# Tuning a nanobody against an Alteromonas NTF2 family protein

The surface covered by this nanobody was a patch of β-strands with a loop along one side and a helix at its edge. It belonged to a nuclear transport factor 2 (NTF2) family protein from Alteromonas. All structures here were computer models, and every effect on binding was predicted from them, not measured.

Target sequence: MHPVDEFCKYFEQFHKSPSENLRKFYTKDVEFIDPMNHLRGLAEINAYFTKFNEKVAACTFDIFSVDKCLNKEHDSYYISWTINLSLRSDPTKLIQSDGVTHLKVNKTGIFYHRDYFDVGQLVYENIPLLKWIIKAIKTRLRDT

Starting nanobody (VHH): EVQLVESGGGLVQAGGSLRLSCVASGITLKNTFMAWYRQPPGNERDWVATIFPGDTFYADSVKGRFTVSRDNAKNTLYLQMNSLEPEDTATYYCWDLIRKIWGQGTLVTVSS

This is the structural model for those sequences.
């Protein structure tokens, strides 16, 4: 199975995916970047995913496009998704956010992973007062 | 079109049991986020239980007495209600957390 297909399968039910399956699609020295982290190698990625999943009741990704871009040195993919996230602290609430993952792939697997998503949207939905303040700021910025 | 249809409500004596069903059409329940709510007469809807991929959660008032489950082959969500009390009297609704869709409800009446 192609590394990008294994990647998508892994993230469809992210909270249930075992850490040993990372090796099916990542290279040993993969670089992982998101708005809050810059990680290198499977050990750091596994530690980060484990810590994230400690607070999670469920985390799934609905993938609605996989776009391949050609490059002289490697294949590049952009994966568009919506995260469905529920925390153990409030099982009545579902948090959803859209994002994009940029992957770079070589003969041995995915060696580069970068997520683009709105951290503010994910954070402020759990802090109602902060949510109101951030919304007010965004409204003023768009009106100017 | 997504539809949720509850059934299995009725009159039951205190201490009895009922199993509610929520049949989904237009979606597959296997990978979705579902909940049961109830609305006592003259009151607001209260959360009862949630079923996520791989986990379940319960309101304190029903913990140990109610069990939520899913049958993927029948595309049906269940609520098994045991040791029913008069305070459990309500219209019970299933809820799709992703699509924000309610079922029509099924009435459960628990008599003393």
């Amino acid at each position: 199975m192609h590394p990008v297909d294994e990647f998508c399968k892994y993230f469809e039910q992210f909270h249930k995916s075992p850490s040993e399956n990372l090796r099916k699609f990542y290279t040993k020295d993969v670089e992982f970047i998101d708005p809050m982290n810059h990680l290198r190698g499977l050990a750091e990625i596994n530690a980060y995913f484990t810590k994230f999943n400690e607070k999670v009741a469920a985390c799934t990704f609905d993938i609605f496009s996989v776009d391949k871009c050609l490059n002289k040195e490697h294949d590049s993919y952009y994966i568009s998704w919506t995260i469905n996230l529920s925390l153990r602290s409030d099982p009545t609430k579902l948090i959803q956010s859209d994002g994009v993952t940029h992957l770079k792939v070589n003969k041995t697997g995915i060696f580069y992973h970068r997520d683009y998503f709105d951290v503010g949207q994910l954070v402020y939905e759990n802090i109602p007062l902060l949510k109101w303040i951030i919304k007010a700021i965004k409204t003023r910025l768009r009106d100017t | 079109e997504v539809q949720l249809v509850e059934s299995g409500g009725g009159l039951v004596q205190a201490g009895g049991s009922l199993r509610l069903s929520c049949v989904a059409s237009g979606i597959t329940l296997k990978n979705t986020f579902m909940a049961w709510y109830r609305q006592p007469p003259g009151n607001e809807r209260d959360w009862v239980a949630t079923i996520f991929p791989g986990d379940t959660f319960y309101a304190d008032s029903v913990k140990g007495r109610f069990t939520v489950s899913r049958d993927n082959a029948k595309n049906t969500l269940y609520l098994q209600m045991n040791s029913l009390e008069p305070e459990d009297t309500a219209t019970y609704y299933c809820w799709d957390l992703i699509r924000k869709i309610w079922g029509q409800g099924t009435l459960v009446t628990v008599s003393s």

Residues are numbered sequentially along each chain, not by an antibody scheme.

In the starting model, binder F33 in CDR1 and F52 in CDR2 lay across the strands. The target's loop around P91 met binder W47, T50 and F57, while L97 and I98 in CDR3 rested against target L94. Binder N31, P53 and D55 supplied polar links at the rim.

Each round mutated the best design so far, called the reference, and was compared with it. Mutations were carried forward only if the variant came out ahead.

## The rim of the interface

Round 1 changed I to L at position 98 of the binder, and predicted affinity decreased. Leucine kept isoleucine's contact with target L94 and also reached Q96, but binder F33 lost its contact with target T60. Moving the branch point of this CDR3 side chain may have shifted how the binder sat on the strands.

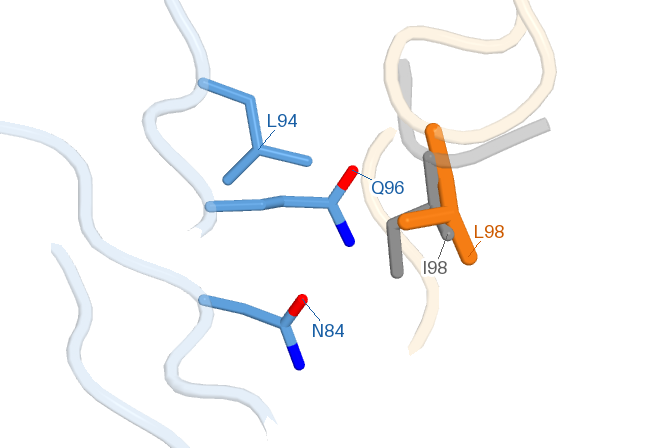
I to L at position 98, with the old side chain in gray, the new one in orange and target N84, L94 and Q96 in blue. Here and below, any dashes link polar atoms that lie close in one sampled model; the discussion ignores those that don't recur across predictions.

In round 2, N to S at position 31 in CDR1 was predicted to be tolerated, with no real gain or loss. Asparagine had hydrogen-bonded to target Q13, whereas the shorter serine found no lasting partner. That bond was probably worth little, as is common where water can take its place. The reference kept N31.

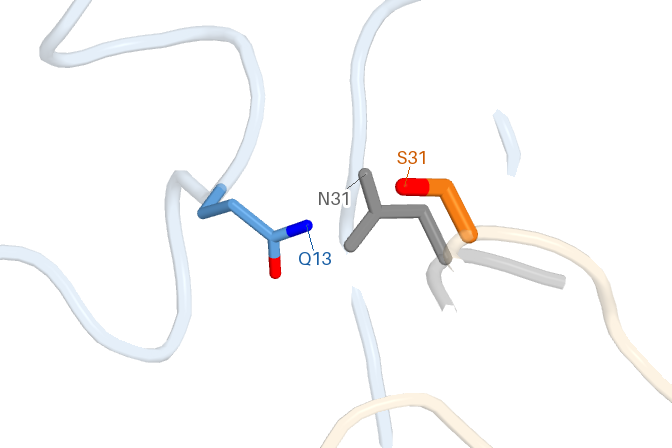
N to S at position 31, beside target Q13.

Round 3 tried P to I at position 53 in CDR2, which was predicted to destabilize the complex severely. The proline's backbone had formed a hydrogen bond with target H15, and with isoleucine the binder could no longer be placed reliably. Proline restricts backbone geometry, so it may have held CDR2 in a shape that fitted the target.

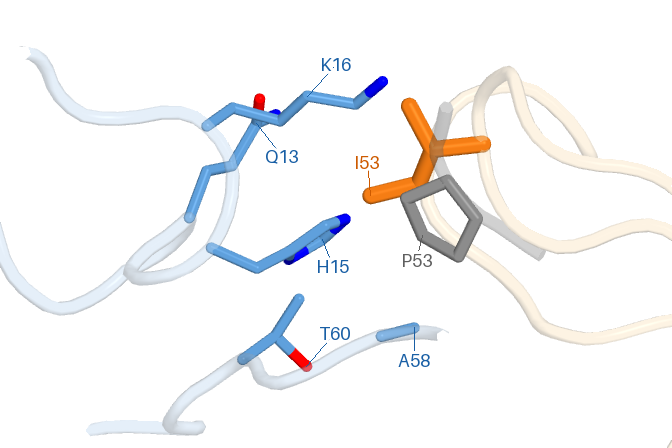
P to I at position 53, with target Q13, H15, K16, A58 and T60.

Round 4 combined P to Q at position 53, F to L at position 57 and L to F at position 97, and the calculation strongly disfavored the set. The original residues had met target H15, A57 with P91, and L94, respectively. The variant had no dependable binding geometry. Losing the proline was a plausible cause given round 3, but the three effects could not be separated.

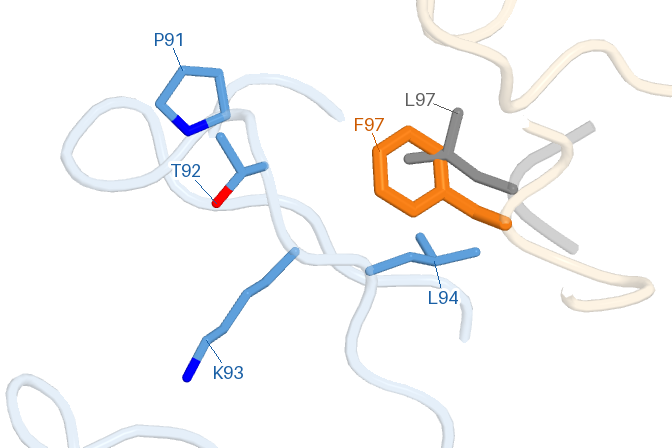
L to F at position 97, near target P91, T92, K93 and L94.

With K to S at position 100 in CDR3, the round 5 variant was predicted to bind worse. Lysine had made no persistent contact with the target, yet the binder's placement became uncertain with serine. The contacts did not explain this result.

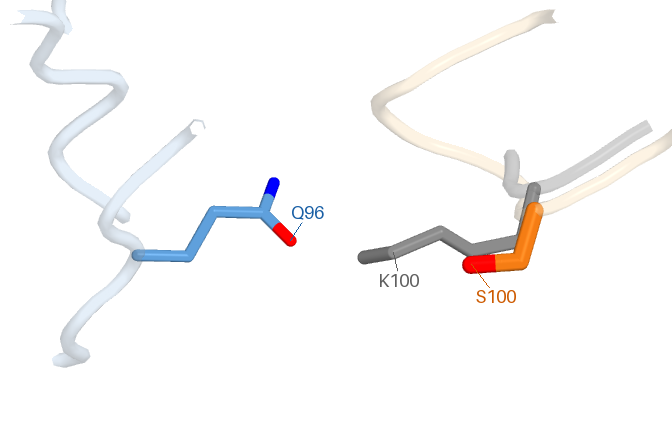
K to S at position 100, with target Q96.

## The strand face and the neighboring loop

Round 6 introduced F to K at position 33, F to L at position 52 and L to I at position 97. Predicted affinity decreased sharply. F33 had covered target A58, T60, N84 and L94, F52 had covered A57, A58, S86 and P91, and L97 had leaned on L94. No convincing complex emerged for the variant. Removing two rings and putting a charge on this uncharged patch probably hurt, although no mutation was isolated.

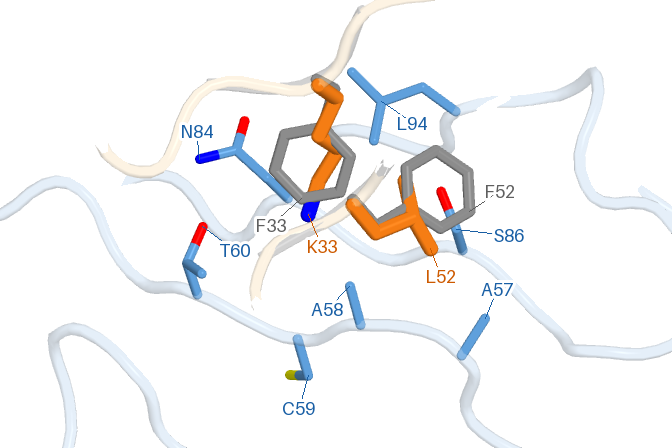
F to K at position 33 and F to L at position 52, laid onto the earlier design's pose near target A57, A58, T60, N84, S86 and L94.

In round 7, L to Y at position 97 was predicted to be damaging. Leucine had made a simple hydrophobic contact with target L94, while tyrosine left the binding mode unresolved. A longer, rigid side chain with a polar tip may have been hard to fit beside the target's loop.

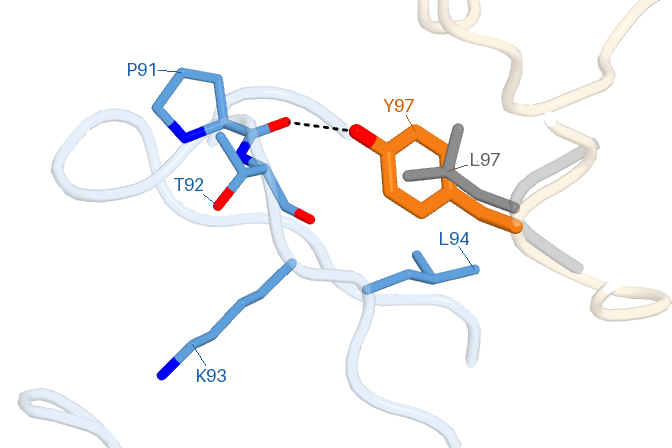
L to Y at position 97, alongside target P91, T92, K93 and L94.

Round 8 changed F to A at position 33, and this variant was predicted to bind far worse. A methyl group could hardly span target A58, T60, N84 and L94 as the ring had, and the model gave no trustworthy placement. Because the mutation stood alone, it was good evidence that F33 anchored the modelled interface.

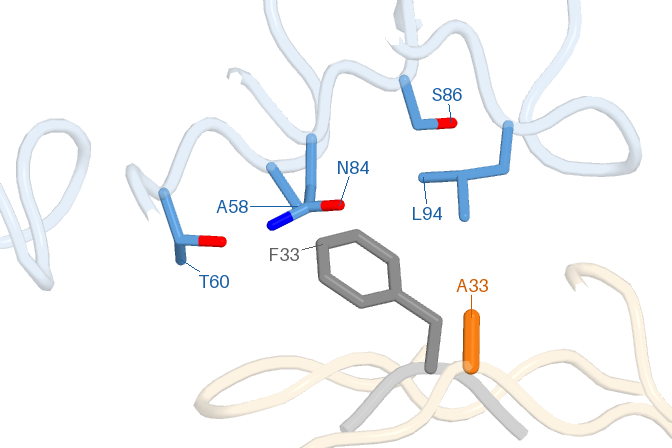
F to A at position 33, facing target A58, T60, N84, S86 and L94.

Round 9 brought together F to H at position 33, D to V at position 55 and F to A at position 57, a combination predicted to be highly damaging. Histidine put a smaller, more polar ring on the strands, valine could not keep aspartate's salt bridge to target R88, and alanine removed the ring that had met A57 and P91. Any of these could have contributed, and the new model was too uncertain to supply contacts.

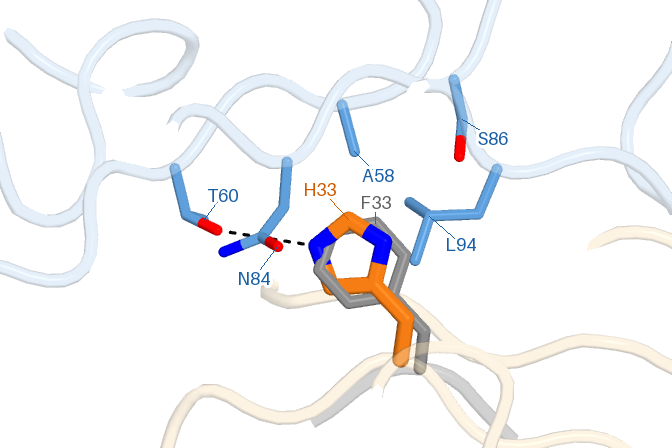
F to H at position 33, opposite target A58, T60, N84, S86 and L94.

Round 10 made three CDR2 mutations: T to A at position 50, F to W at position 52 and G to S at position 54. Together they were predicted to destabilize the complex greatly. T50 had hydrogen-bonded to the backbone of target P91, F52 had sat between the strands and that proline, and G54 had just grazed K16. The variant settled into no reliable orientation, perhaps because of the missing threonine hydroxyl, the bulkier ring or both.

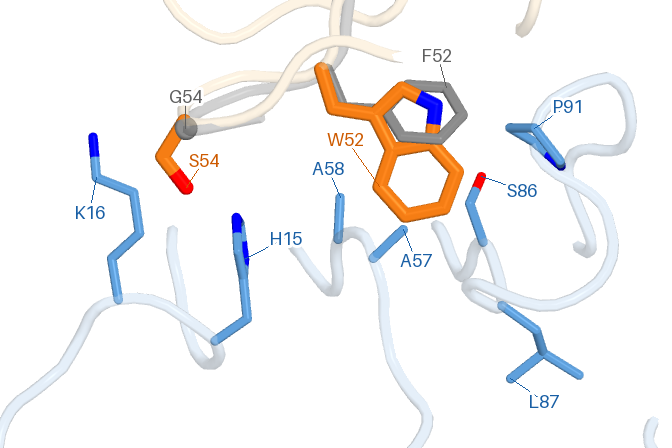
F to W at position 52 and G to S at position 54, laid onto the earlier design's pose near target H15, K16, A57, A58, S86 and P91.

In round 11, F to Y at position 52 was strongly disfavored by the calculation. Phenylalanine had nestled among target A57, A58, S86 and P91, and one added hydroxyl was enough to leave the binder without a credible fit. The site probably lacked either the room or a hydrogen-bond partner for that group.

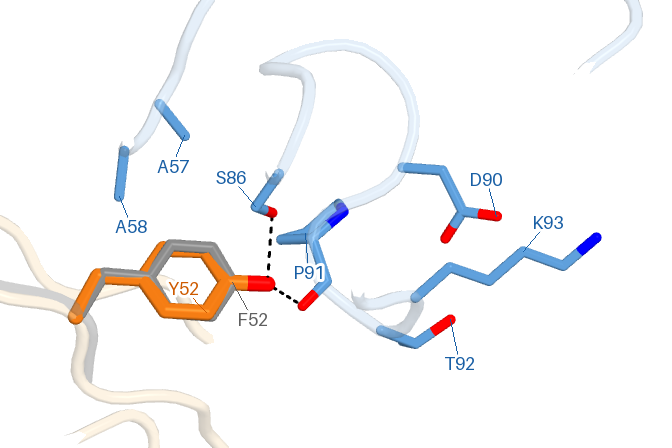
F to Y at position 52, among target residues including A57, A58, S86 and P91.

Round 12 tried I to T at position 98, and predicted affinity stayed about the same. Isoleucine had rested against target L94, while threonine only brushed L94 and Q96. Threonine shares isoleucine's β-branching, which the leucine of round 1 lacked, so shape may have mattered more here than hydrophobic contact. The starting design remained the reference.

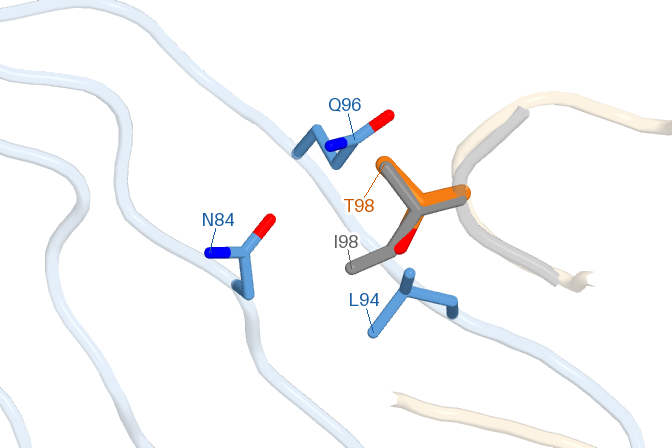
I to T at position 98, with target N84, L94 and Q96.

## CDR1 and CDR2 around the strand face

In round 13, D to E at position 55 in CDR2 was predicted to stabilize the complex. Both acids formed a salt bridge with target R88, and binder P53 now also lay against target H15. The extra methylene may have let the loop settle while preserving the charge pair. This variant became the reference.

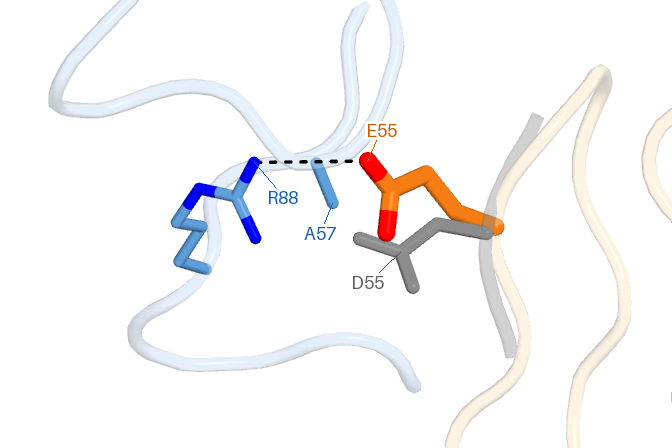
D to E at position 55, next to target A57 and R88.

Round 14 changed M to I at position 34 in CDR1, and predicted affinity increased. Neither residue had a sustained contact with the target. Elsewhere, binder F57 gained contact with target R88, and binder N31 lost its hydrogen bond to target Q13. This position usually points into the nanobody's core, so the benefit was probably indirect, perhaps through the positioning of the loops. I34 joined E55 in the reference.

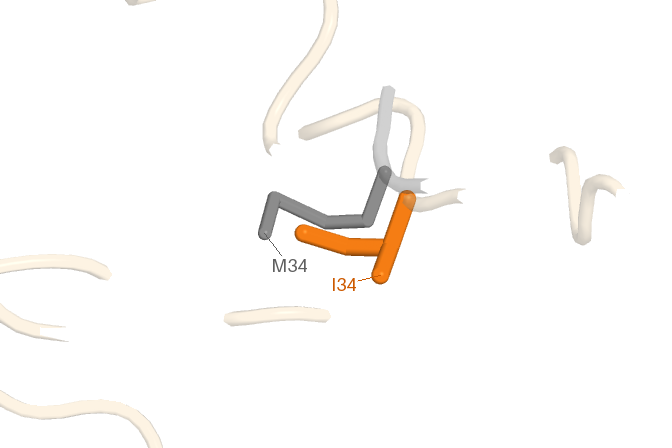
M to I at position 34, with no target residue close enough to be drawn.

Round 15 combined L to G at position 29, G to Y at position 54 and E to D at position 55, and the set was predicted to be advantageous. Where glycine had only skimmed target K16, tyrosine lay against Q13 and K16 and hydrogen-bonded to Q13. D55 kept the salt bridge with target R88, and position 29 in CDR1 had no regular target partner before or after.

Nearby, binder K30 gained contact with target Q13, binder N31 formed hydrogen bonds to target T60 and D62, and binder P53 lost its backbone bond to target H15. Tyrosine was an appealing explanation, since its ring can cover long polar side chains while its hydroxyl bonds to them. However, glycine might also have let CDR1 rearrange, and this round could not divide the credit. All three mutations were carried forward.

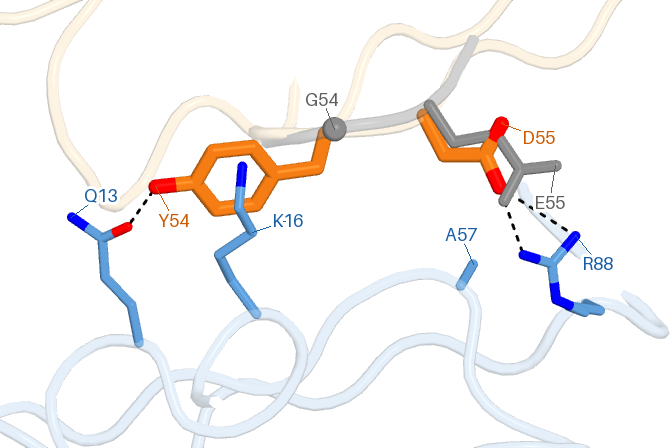
G to Y at position 54 and E to D at position 55, with target Q13, K16, A57 and R88.

## The loop flank and the helix flank

Round 16 changed L to W at position 97, which was predicted to bind much worse. In the reference, leucine contacted target K93 and L94, but with tryptophan the binder's position was poorly defined. Like tyrosine in round 7, and consistent with phenylalanine in round 4, this suggested that an aromatic ring did not suit this CDR3 site.

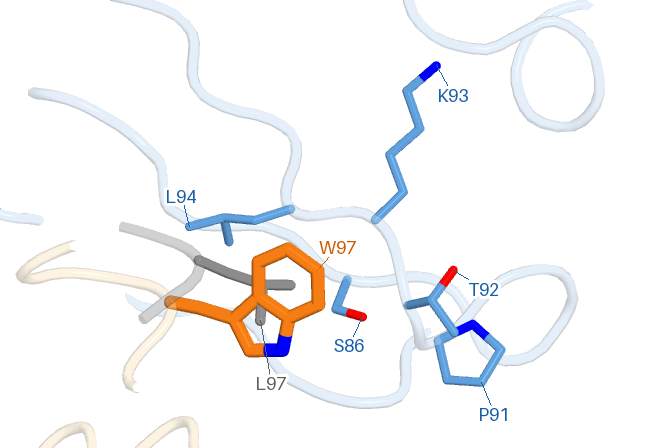
L to W at position 97, near target S86, P91, T92, K93 and L94.

In round 17, Y to I at position 54 caused a large decrease in predicted affinity. Isoleucine touched target H15 and K16 but lost both the contact and the hydrogen bond with Q13. Binder K30, T50 and L97 also lost their packing against target Q13, P91 and K93, respectively. Hydrophobic bulk alone apparently could not replace tyrosine in this background, though the roles of ring and hydroxyl were not separated. The reference kept Y54.

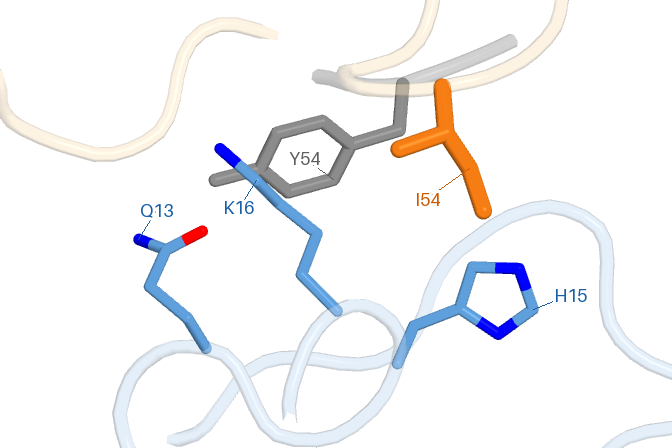
Y to I at position 54, beside target Q13, H15 and K16.

## The whole interface

The best design was the one from round 15, and it was predicted to bind far better than the start. Its net mutations were L to G at position 29, M to I at position 34 and G to Y at position 54, since position 55 had returned to aspartate.

Final sequence: EVQLVESGGGLVQAGGSLRLSCVASGITGKNTFIAWYRQPPGNERDWVATIFPYDTFYADSVKGRFTVSRDNAKNTLYLQMNSLEPEDTATYYCWDLIRKIWGQGTLVTVSS

Its interface was modelled with confidence. The original aromatic center remained in place, and binder K30, though never mutated, formed a salt bridge with target D62 and a hydrogen bond to the backbone of F61.

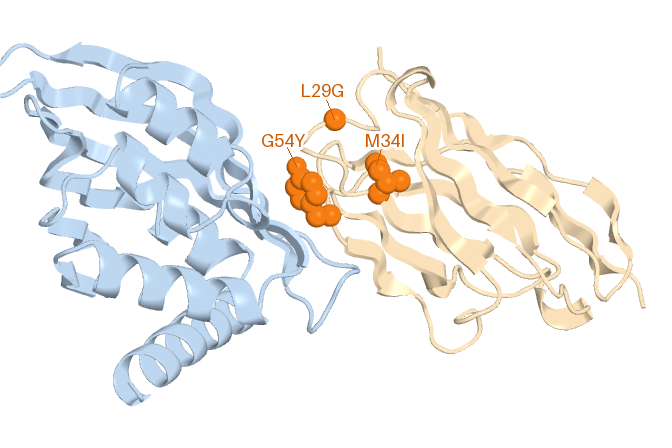
The whole final complex, with the target in pale blue, the binder in pale orange and the side chains that differ from the start as orange spheres.

For this target, the predictions favored phenylalanines at binder positions 33 and 52, lying over the small, uncharged side chains of the strands. Around target P91 and L94, the best design retained W47, T50, F57 and an aliphatic L97, although the first three were never tested individually. Proline was preferred at 53, and a β-branched isoleucine or threonine suited 98.

At the rim, the predictions favored tyrosine at 54, facing target Q13 and K16, and an acid at 55, facing R88. Glutamate won the only direct comparison of the two acids, but aspartate served in the best design. Isoleucine at 34 helped without a steady target contact, while G29 and the polar links from binder K30 and N31 to the target's T60 to D62 stretch were supported only as part of a combination.

The calculations argued against cutting F33 down to alanine, adding a hydroxyl to F52, replacing P53, putting an aromatic ring at 97, and using leucine at 98, isoleucine at 54 or serine in place of K100. Overall, they favored leaving the aromatic center intact and adjusting the CDR1 and CDR2 residues around it.